Antibody recognition of a KTSC domain

Gln64 sits in a loop near the C-terminus of the target, a KTSC domain-containing protein from Alphaproteobacteria, where the heavy-chain loops of the starting antibody Fv converge. The light chain lies over strands bearing Phe22 and Tyr35 and an acidic stretch running from Glu13 to Asp18. All structures and binding effects described here are computed predictions, not laboratory measurements.

Target sequence: MVWLDSEAIARAEYDGEDATLFIWFRGNERPYAYYAVPEEIFHALCEAESKGRFVQEHIIDRYQYAPP

Starting design: VH: EVQLVESGGGLVQPDGSLRLSCAVSGYSDFSKLALNWIRQAPGKGLEWVASVTMAGILLYNPSVKGRITISRDDSKNTFYLQMNSLRAEDTAVYYCARDDGAGRGLGLDVWGQGTLVTVSS VL: DIQLTQSPSSLSASVGDRVTITCRASQSLSKHGNDLLNWYQQKPGKAPKLLIYAVSNLDSGVPSRFSGSGSGTDFTLTISSLQPEDFATYYCQQFKRLRMTFGQGTKVEIK

This is the structural model for those sequences.
């Protein structure tokens, strides 16, 4: 598994109605969609000093997802 | 090969209780398995009942909330559906089904054979 | 919540026919190109079987005569040349707002 710590995340968006976290990795035009993600996880991502490390440690392999 | 086997169905009186089991085999990390309960009344379509996600989050159809509880026992590789205050409309075949968590749109790719619950007066 | 309405509710067809089943969602399933619409086949007395996931992707072992298309609110399952083993009930399914729902089903019968 490759660490995404160095500016690997271009954009993130949370849909509170659907509890879906969208993450645009750098180089991808379409996002990964992570399902049934608690809103507090999105807030923690927004506050993280290293967003790439946060995604690696708390998102990847923790939630069901759809690739772009 | 992942396999799911439901058990615990049977005849129950209205307002009674029943616990269904979904035994899982052929899976290397039970703790990360996402599991869904789907039911089908005789001659009717499919209705989602409850789920547990990879992260362990419990989700319920509003129509059964408060009466039905999903749980798991990692030592037995088994999920449970506790059904209380049963009503005639709960009569159905109950299936457990998993999505593999590998980005296939939450497609339910493995199903058990189903177990019949009959609520009679 | 999101309702799925299939058309038709039932149909009769002959072996070799092209069959088209539609699924309409009460609101758009699309967000950033991610449509969570799946199709299942169910034969009497059996559990449903995943046929197509994420609109158009065939599950492993599903014959190429099956195809799916659509986006937003309107989705289609097509069987290009109906075979005897394809007589079954077909369901569409979505997962949005932390809940999944199924269409009411479409029964495909032999003519």
């Amino acid at each position: 598994m490759v660490w995404l710590d160095s500016e690997a995340i271009a954009r993130a968006e949370y849909d509170g109605e659907d509890a879906t976290l969208f993450i645009w990795f750098r180089g991808n035009e379409r996002p990964y969609a992570y399902y049934a993600v608690p809103e507090e996880i999105f807030h923690a991502l927004c506050e993280a000093e290293s967003k790439g490390r946060f995604v690696q440690e708390h998102i990847i392999d923790r939630y069901q997802y759809a690739p772009p | 090969e992942v396999q799911l086997v439901e058990s615990g169905g049977g005849l129950v009186q209205p307002d009674g209780s029943l616990r269904l089991s979904c035994a899982v085999s052929g899976y290397s990390d039970f703790s990360k398995l996402a599991l869904n309960w789907i039911r089908q009344a005789p001659g009717k379509g499919l209705e989602w009942v409850a789920s547990v996600t990879m992260a362990g989050i419990l989700l319920y159809n509003p129509s059964v909330k408060g009466r039905i509880t999903i749980s798991r026992d990692d030592s037995k590789n088994t999920f449970y559906l506790q059904m209380n205050s049963l009503r005639a409309e709960d009569t159905a075949v109950y299936y457990c089904a998993r999505d593999d968590g590998a980005g296939r749109g939450l497609g339910l790719d493995v199903w058990g054979q189903g177990t019949l619950v009959t609520v009679s007066s | 919540d999101i309702q799925l309405t299939q058309s038709p509710s039932s149909l009769s067809a002959s072996v070799g026919d092209r069959v088209t089943i539609t699924c309409r969602a009460s609101q758009s399933l699309s967000k950033h190109g991610n449509d969570l619409l799946n199709w299942y086949q169910q034969k009497p007395g059996k559990a449903p079987k995943l046929l197509i996931y994420a609109v158009s992707n065939l599950d492993s072992g599903v014959p190429s005569r099956f195809s799916g298309s659509g986006s937003g609110t309107d989705f289609t399952l097509t069987i290009s040349s109906l075979q005897p083993e394809d007589f079954a009930t077909y369901y569409c399914q979505q997962f949005k707002r932390l809940r999944m729902t199924f269409g009411q089903g479409t029964k495909v019968e032999i003519k």

Binder residues are marked HC (heavy chain) or LC (light chain) and numbered sequentially along each chain; unmarked residues belong to the target. Each trial modifies the best design so far, called the parent sequence.

The first trial puts phenylalanine in place of HC Met54 (CDR-H2), which packs against Asp61, Arg62 and Gln64, and leucine in place of LC His32 (CDR-L1), which hydrogen-bonds to Glu13 and touches Phe22, Trp24 and Pro31. These replacements sharply reduce predicted affinity. Leucine keeps Phe22 and Trp24 but cannot bond to Glu13, and a backbone hydrogen bond from HC position 54 to Gln64 disappears. Either loss could be responsible.

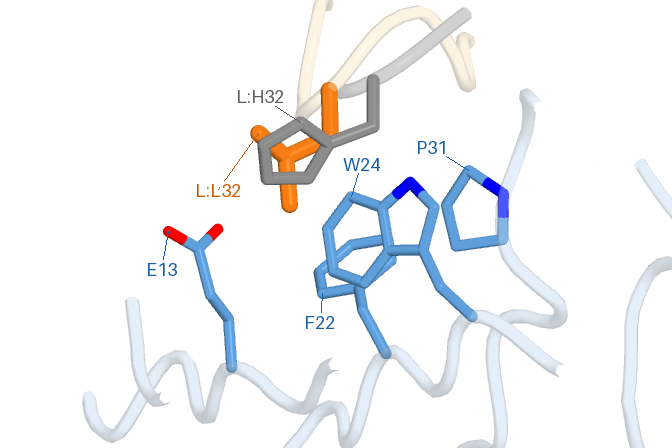
Leucine (orange) replaces LC His32 (gray) beside target residues Glu13, Phe22, Trp24 and Pro31 (blue). Throughout, dashed lines are the polar contacts of just the one model drawn; a bond that most other predictions lack is treated as absent in the text.

The second trial introduces serine in place of HC Met54, histidine in place of HC Leu106 (CDR-H3), which rests on Tyr35 and Gln64, and valine in place of LC Lys96 (CDR-L3), the salt-bridge partner of Asp18. Grafting these onto the parent sequence greatly loosens its modelled grip. Histidine preserves the leucine contacts, but serine trades packing for hydrogen bonds and valine hardly reaches Asp18, suggesting that the shorter side chains cover too little.

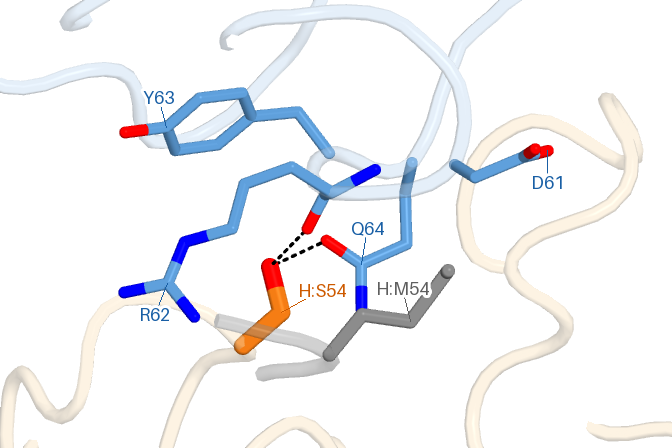
Serine replaces HC Met54 near Asp61, Arg62, Tyr63 and Gln64.

The third trial uses methionine in place of HC Ile57, which touches Pro38, lysine in place of HC Leu106, and valine in place of LC Arg97, which pairs with Glu17. The binder is now predicted to bind far less readily. No reliable pose emerges, so a cost from removing the charge opposite Glu17, or adding one beside Tyr35, remains conjecture.

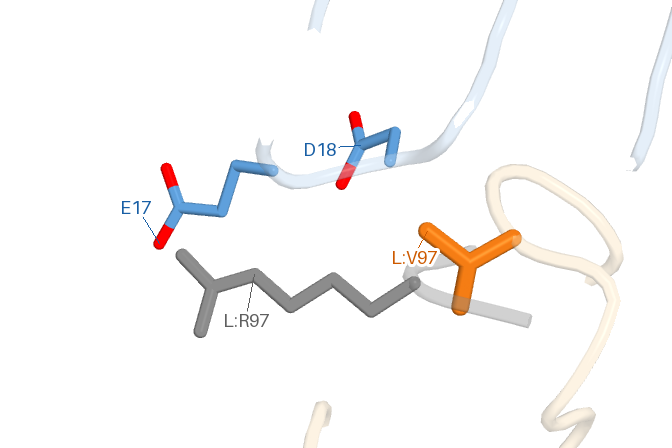
Valine replaces LC Arg97 near Glu17 and Asp18, overlaid on the parent pose.

The fourth trial places asparagine in place of HC Thr53, which grazes Ala36 and Gln64, and aspartate in place of LC Asn34, which lies loosely among Phe22, Pro31, Ala33 and Ala66. The pair is expected to impair binding severely. The model cannot settle on a pose, although a carboxylate may be poorly suited to such nonpolar neighbors.

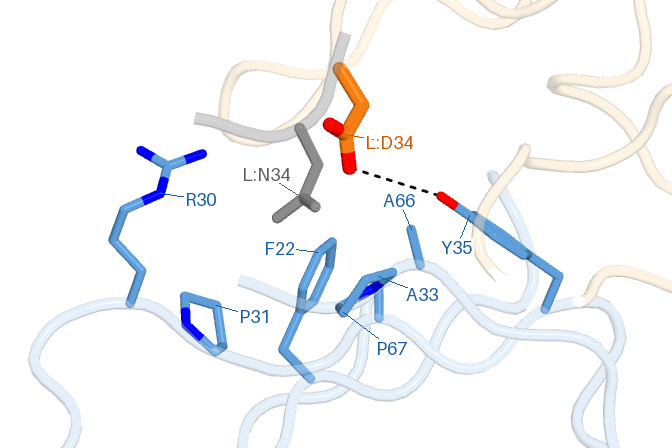
Aspartate replaces LC Asn34 near Phe22, Pro31, Ala33 and Ala66.

The fifth trial tests histidine in place of the same loosely held LC Asn34. Carrying this replacement, the modelled complex appears more stable than that of the parent sequence. The imidazole packs against Phe22, Ala33 and Ala66 and hydrogen-bonds to the Pro31 backbone, apparently filling the space while satisfying a polar group. This design becomes the parent sequence.

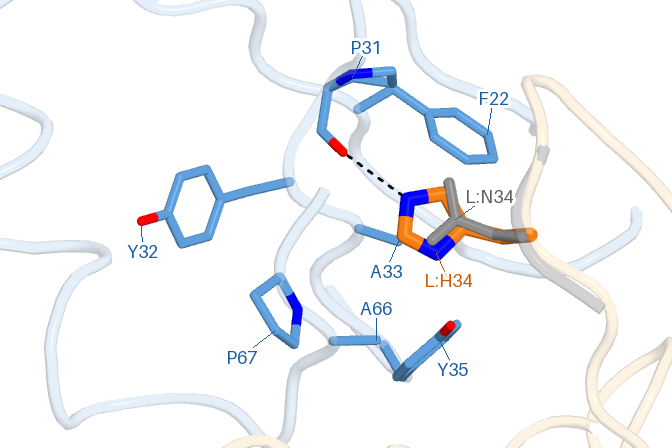
Histidine replaces LC Asn34 among Phe22, Pro31, Ala33 and Ala66.

The sixth trial combines valine in place of HC Ala55, which touches Tyr63, glycine in place of HC Ala102, which brushes Tyr65, and asparagine in place of LC Gly33, whose backbone bonds to Arg30. With these replacements, predicted binding is compromised. Valine still meets Tyr63, but the backbone bonds to Arg30 and from HC Met54 to Gln64 vanish, perhaps because the loops shift.

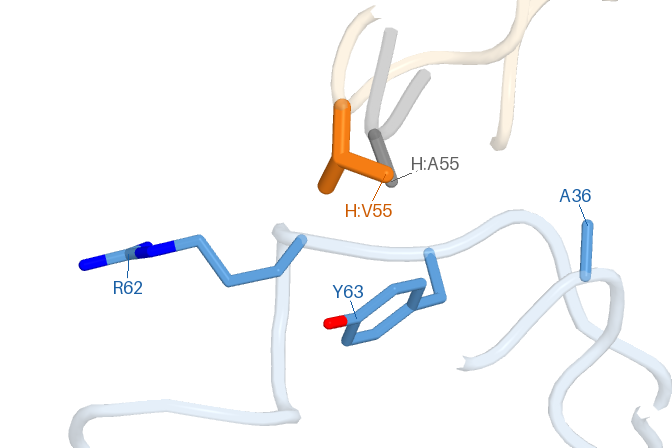
Valine replaces HC Ala55 near Ala36, Arg62 and Tyr63.

The seventh trial sets tyrosine in place of HC Ala102, at the edge of Tyr65, and aspartate in place of LC Leu36, which packs on Tyr35. The replacements enhance predicted affinity. The new ring lies against Tyr65, aspartate adds a hydrogen bond while staying in contact with Tyr35, and HC Gly101 gains a backbone bond to Tyr65. Any of these could contribute, and both replacements are carried forward.

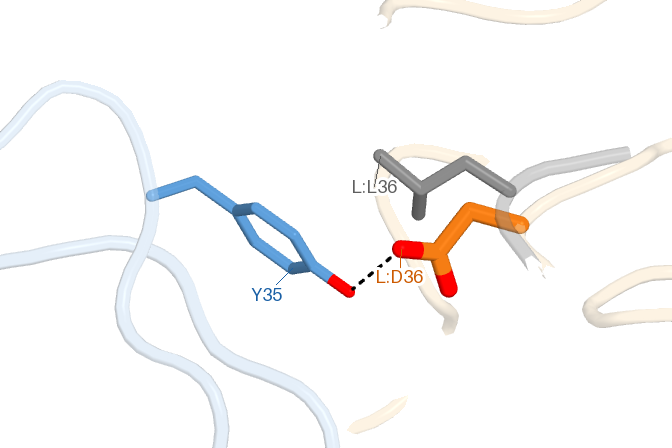
Aspartate replaces LC Leu36 beside Tyr35.

The eighth trial has lysine in place of LC Arg97, which forms a salt bridge with Glu17 and a backbone bond to Asp18. This leaves the modelled grip essentially unchanged. Lysine pairs with both acids, so positive charge seems to matter more than the group bearing it. Arginine is retained.

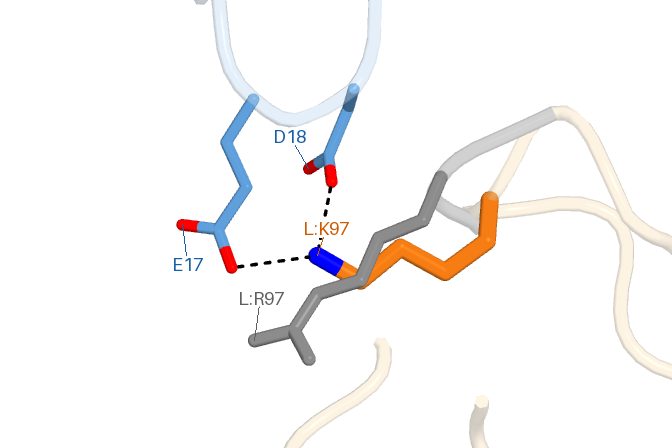
Lysine replaces LC Arg97 beside Glu17 and Asp18.

The ninth trial brings tryptophan in place of HC Met54, now spanning Asp61 to Gln64, and serine in place of HC Gly101, backbone-bonded to Tyr65. The binder is now expected to bind less readily. Tryptophan reproduces the methionine contacts, whereas Tyr65 loses its backbone bonds to HC positions 101 and 103 and its packing with HC Tyr102. This suggests a disturbed CDR-H3, though neither replacement is tested alone.

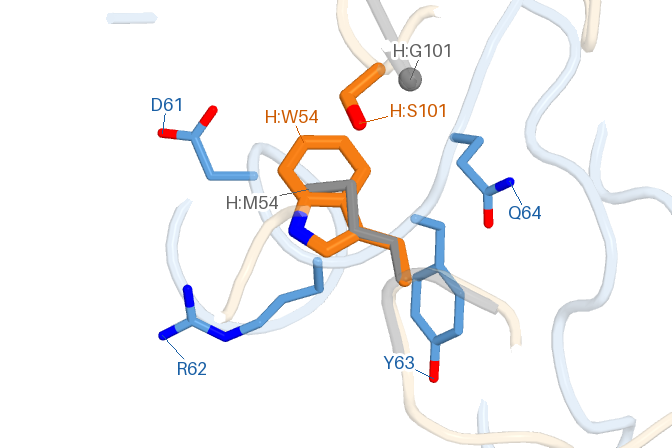
Tryptophan replaces HC Met54 and serine replaces HC Gly101, shown with target residues Asp61 to Gln64.

The tenth trial joins glutamine in place of HC Asp99, which hydrogen-bonds to Gln64, arginine in place of LC Lys31, which pairs with Glu13 and Asp15 and touches Phe22, and tyrosine in place of LC Phe95, which rests on Tyr35. Together they are predicted to improve binding. Glutamine and tyrosine keep the old contacts, while arginine gives up Glu13, holds Asp15 and Phe22, and hydrogen-bonds to Thr20. Backbone bonds form from HC Ala55 to Arg62 and HC Asp100 to Gln64, plausibly outweighing losses at Tyr65 and Asp18. All three replacements enter the parent sequence.

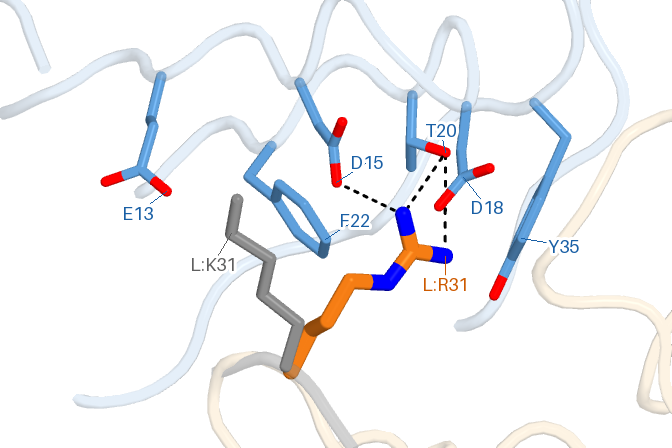
Arginine replaces LC Lys31 near Glu13, Asp15, Thr20 and Phe22.

The eleventh trial examines tyrosine in place of LC Arg31, the partner of Asp15, Thr20 and Phe22. The modelled complex appears much less stable. The ring touches Asp15 and Phe22 but supplies neither the salt bridge nor the Thr20 bond, and the recently gained heavy-chain backbone bonds lapse. Packing alone seems insufficient here.

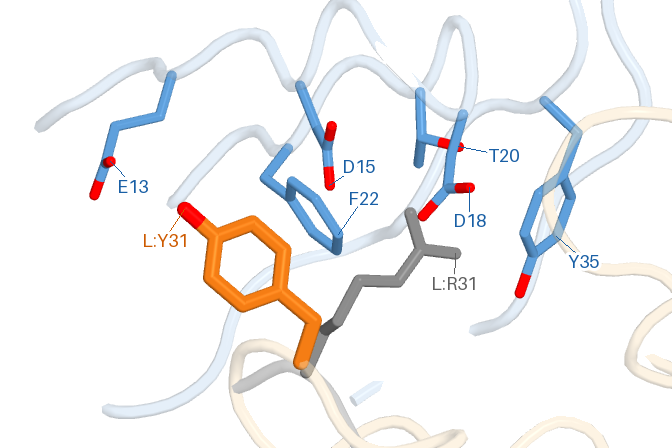
Tyrosine replaces LC Arg31 near Asp15, Thr20 and Phe22.

The twelfth trial takes valine in place of LC Leu98, which packs against Ala19 and Ala36. Predicted binding is virtually untouched. Valine only skims Asp18 and Ala19, and HC Met54 loses some contacts, so the leucine packing appears dispensable. The parent sequence nevertheless keeps leucine.

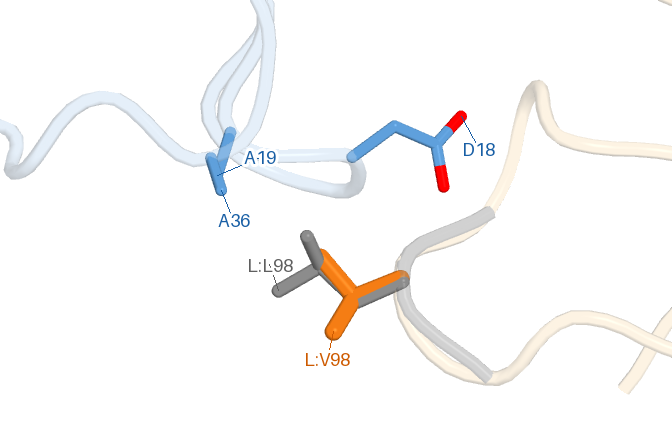
Valine replaces LC Leu98 near Asp18, Ala19 and Ala36.

The thirteenth trial puts glutamine in place of HC Met54, which covers Asp61 to Gln64, with lysine in place of HC Leu106 and phenylalanine in place of LC Tyr95, both neighbors of Tyr35. The replacements strongly reduce predicted affinity. Glutamine bonds to the Arg62 backbone but packs only on Tyr63, and the other two make no lasting contact. Since phenylalanine contacted Tyr35 in an earlier parent sequence, lysine and glutamine are the likelier causes.

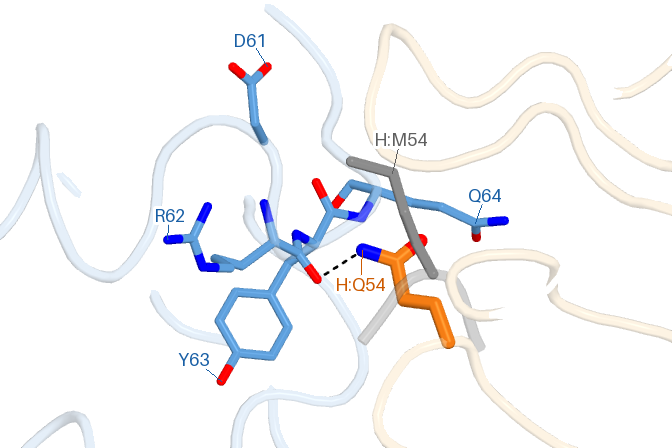
Glutamine replaces HC Met54 near Asp61, Arg62, Tyr63 and Gln64.

The fourteenth trial alters CDR-L3, with tryptophan in place of LC Tyr95 (on Tyr35), arginine in place of LC Lys96 (on Asp18), and phenylalanine in place of LC Leu98 (on Ala19 and Ala36). Grafting these onto the parent sequence loosens its modelled grip considerably. Arginine pairs with Asp18 and phenylalanine packs more widely, but tryptophan leaves Tyr35 and heavy-chain bonds to Arg62 and Gln64 break. The added bulk may displace the binder.

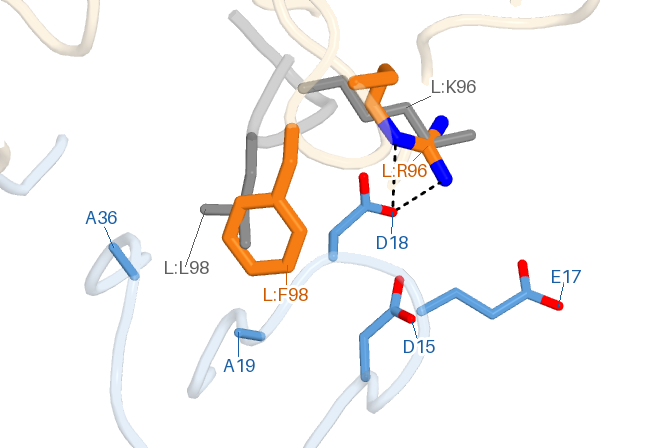
Phenylalanine replaces LC Leu98 and arginine replaces LC Lys96 near Asp18, Ala19 and Ala36.

The fifteenth trial turns to CDR-L1, with glycine in place of LC Arg31, lysine in place of LC Gly33, and tyrosine in place of LC Asp36, residues bonded to Asp15, Arg30 and Tyr35 respectively. The binder is now predicted to bind far less readily. Without a dependable pose the cause is uncertain, although glycine cannot pair with Asp15 and lysine would bring positive charge near Arg30.

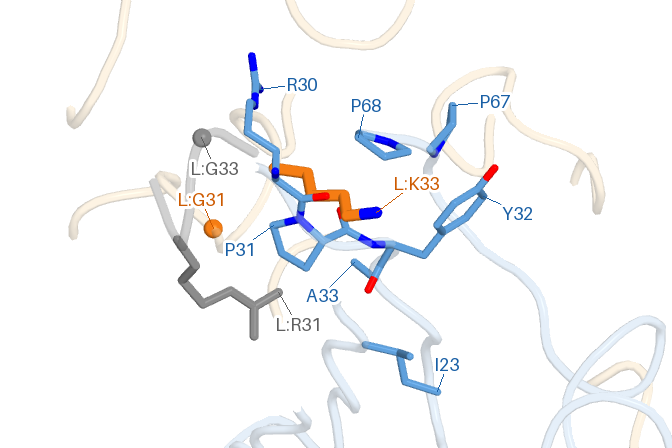
Glycine replaces LC Arg31 and lysine replaces LC Gly33, overlaid on the parent pose with Arg30, Pro31 and Tyr32.

The sixteenth trial pairs aspartate in place of LC Gly33, backbone-bonded to Arg30, with glutamate in place of LC Lys96, which touches Asp18. These are expected to impair binding markedly. Glutamate probably repels the nearby Asp18, and aspartate, like asparagine before it, loses the Arg30 bond, suggesting that this geometry depends on glycine.

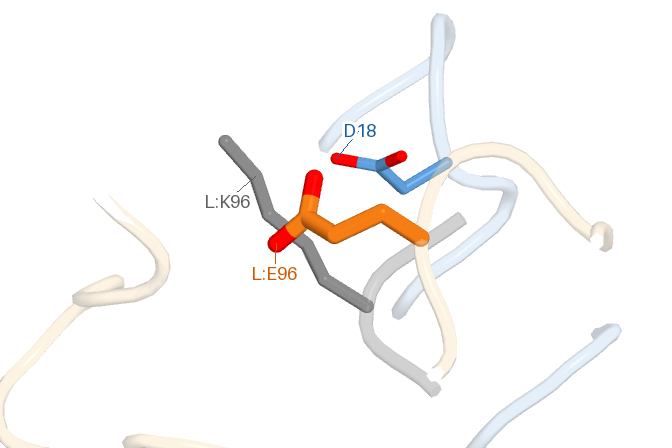
Glutamate replaces LC Lys96 beside Asp18.

The seventeenth trial introduces tyrosine in place of HC Gly103, backbone-bonded to Tyr65, and isoleucine in place of LC His34, which packs by Phe22 and bonds to Pro31. The modelled complex appears less stable. Both new residues merely graze the target and both hydrogen bonds are lost, so greater hydrophobicity seems a poor substitute for the original fit.

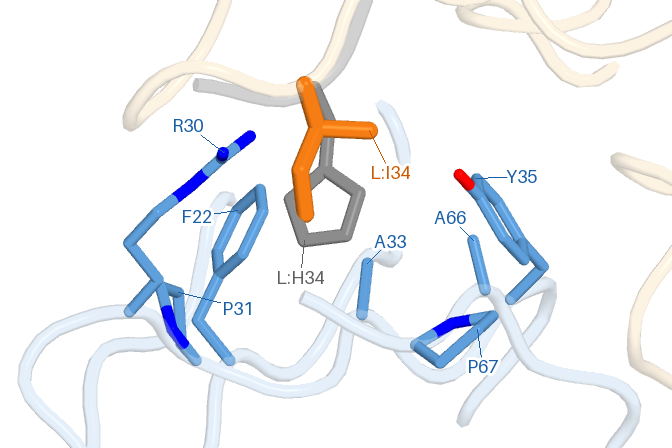
Isoleucine replaces LC His34 near Phe22, Pro31, Ala33 and Ala66.

The best design overall comes from the tenth trial, carrying HC Gln99 and Tyr102 with LC Arg31, His34, Asp36 and Tyr95. It is predicted to bind far better than the starting design, through a confidently modelled interface.

Final design: VH: EVQLVESGGGLVQPDGSLRLSCAVSGYSDFSKLALNWIRQAPGKGLEWVASVTMAGILLYNPSVKGRITISRDDSKNTFYLQMNSLRAEDTAVYYCARQDGYGRGLGLDVWGQGTLVTVSS VL: DIQLTQSPSSLSASVGDRVTITCRASQSLSRHGHDDLNWYQQKPGKAPKLLIYAVSNLDSGVPSRFSGSGSGTDFTLTISSLQPEDFATYYCQQYKRLRMTFGQGTKVEIK

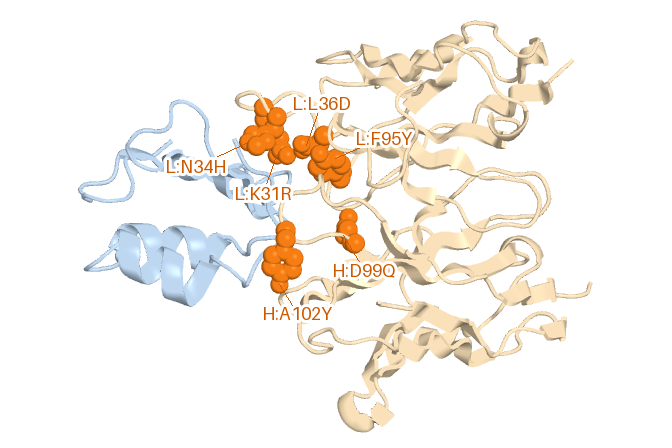
The final complex shows the target in pale blue, the binder in pale orange and the replaced side chains as orange spheres.

For this target, the predictions favor positive charge opposite the acidic stretch: arginine at LC position 31, lysine at LC 96, and either at LC 97. Around Phe22 they favor histidines at LC 32 and 34, which both pack and hydrogen-bond. Tyr35 is best served by HC Leu106, LC Tyr95 and the hydrogen-bonding LC Asp36, and the loop from Asp61 to Tyr65 by flexible HC Met54, polar HC Gln99 and aromatic HC Tyr102. LC position 98 tolerates a smaller aliphatic residue.

The predictions disfavor tyrosine at LC 31, an acid facing Asp18, lysine at HC 106, added bulk across CDR-L3, and loss of the glycines at LC 33, HC 101 and HC 103. Apart from the single replacements at LC 31, 34, 97 and 98, these preferences rest on combined changes and are correspondingly less certain.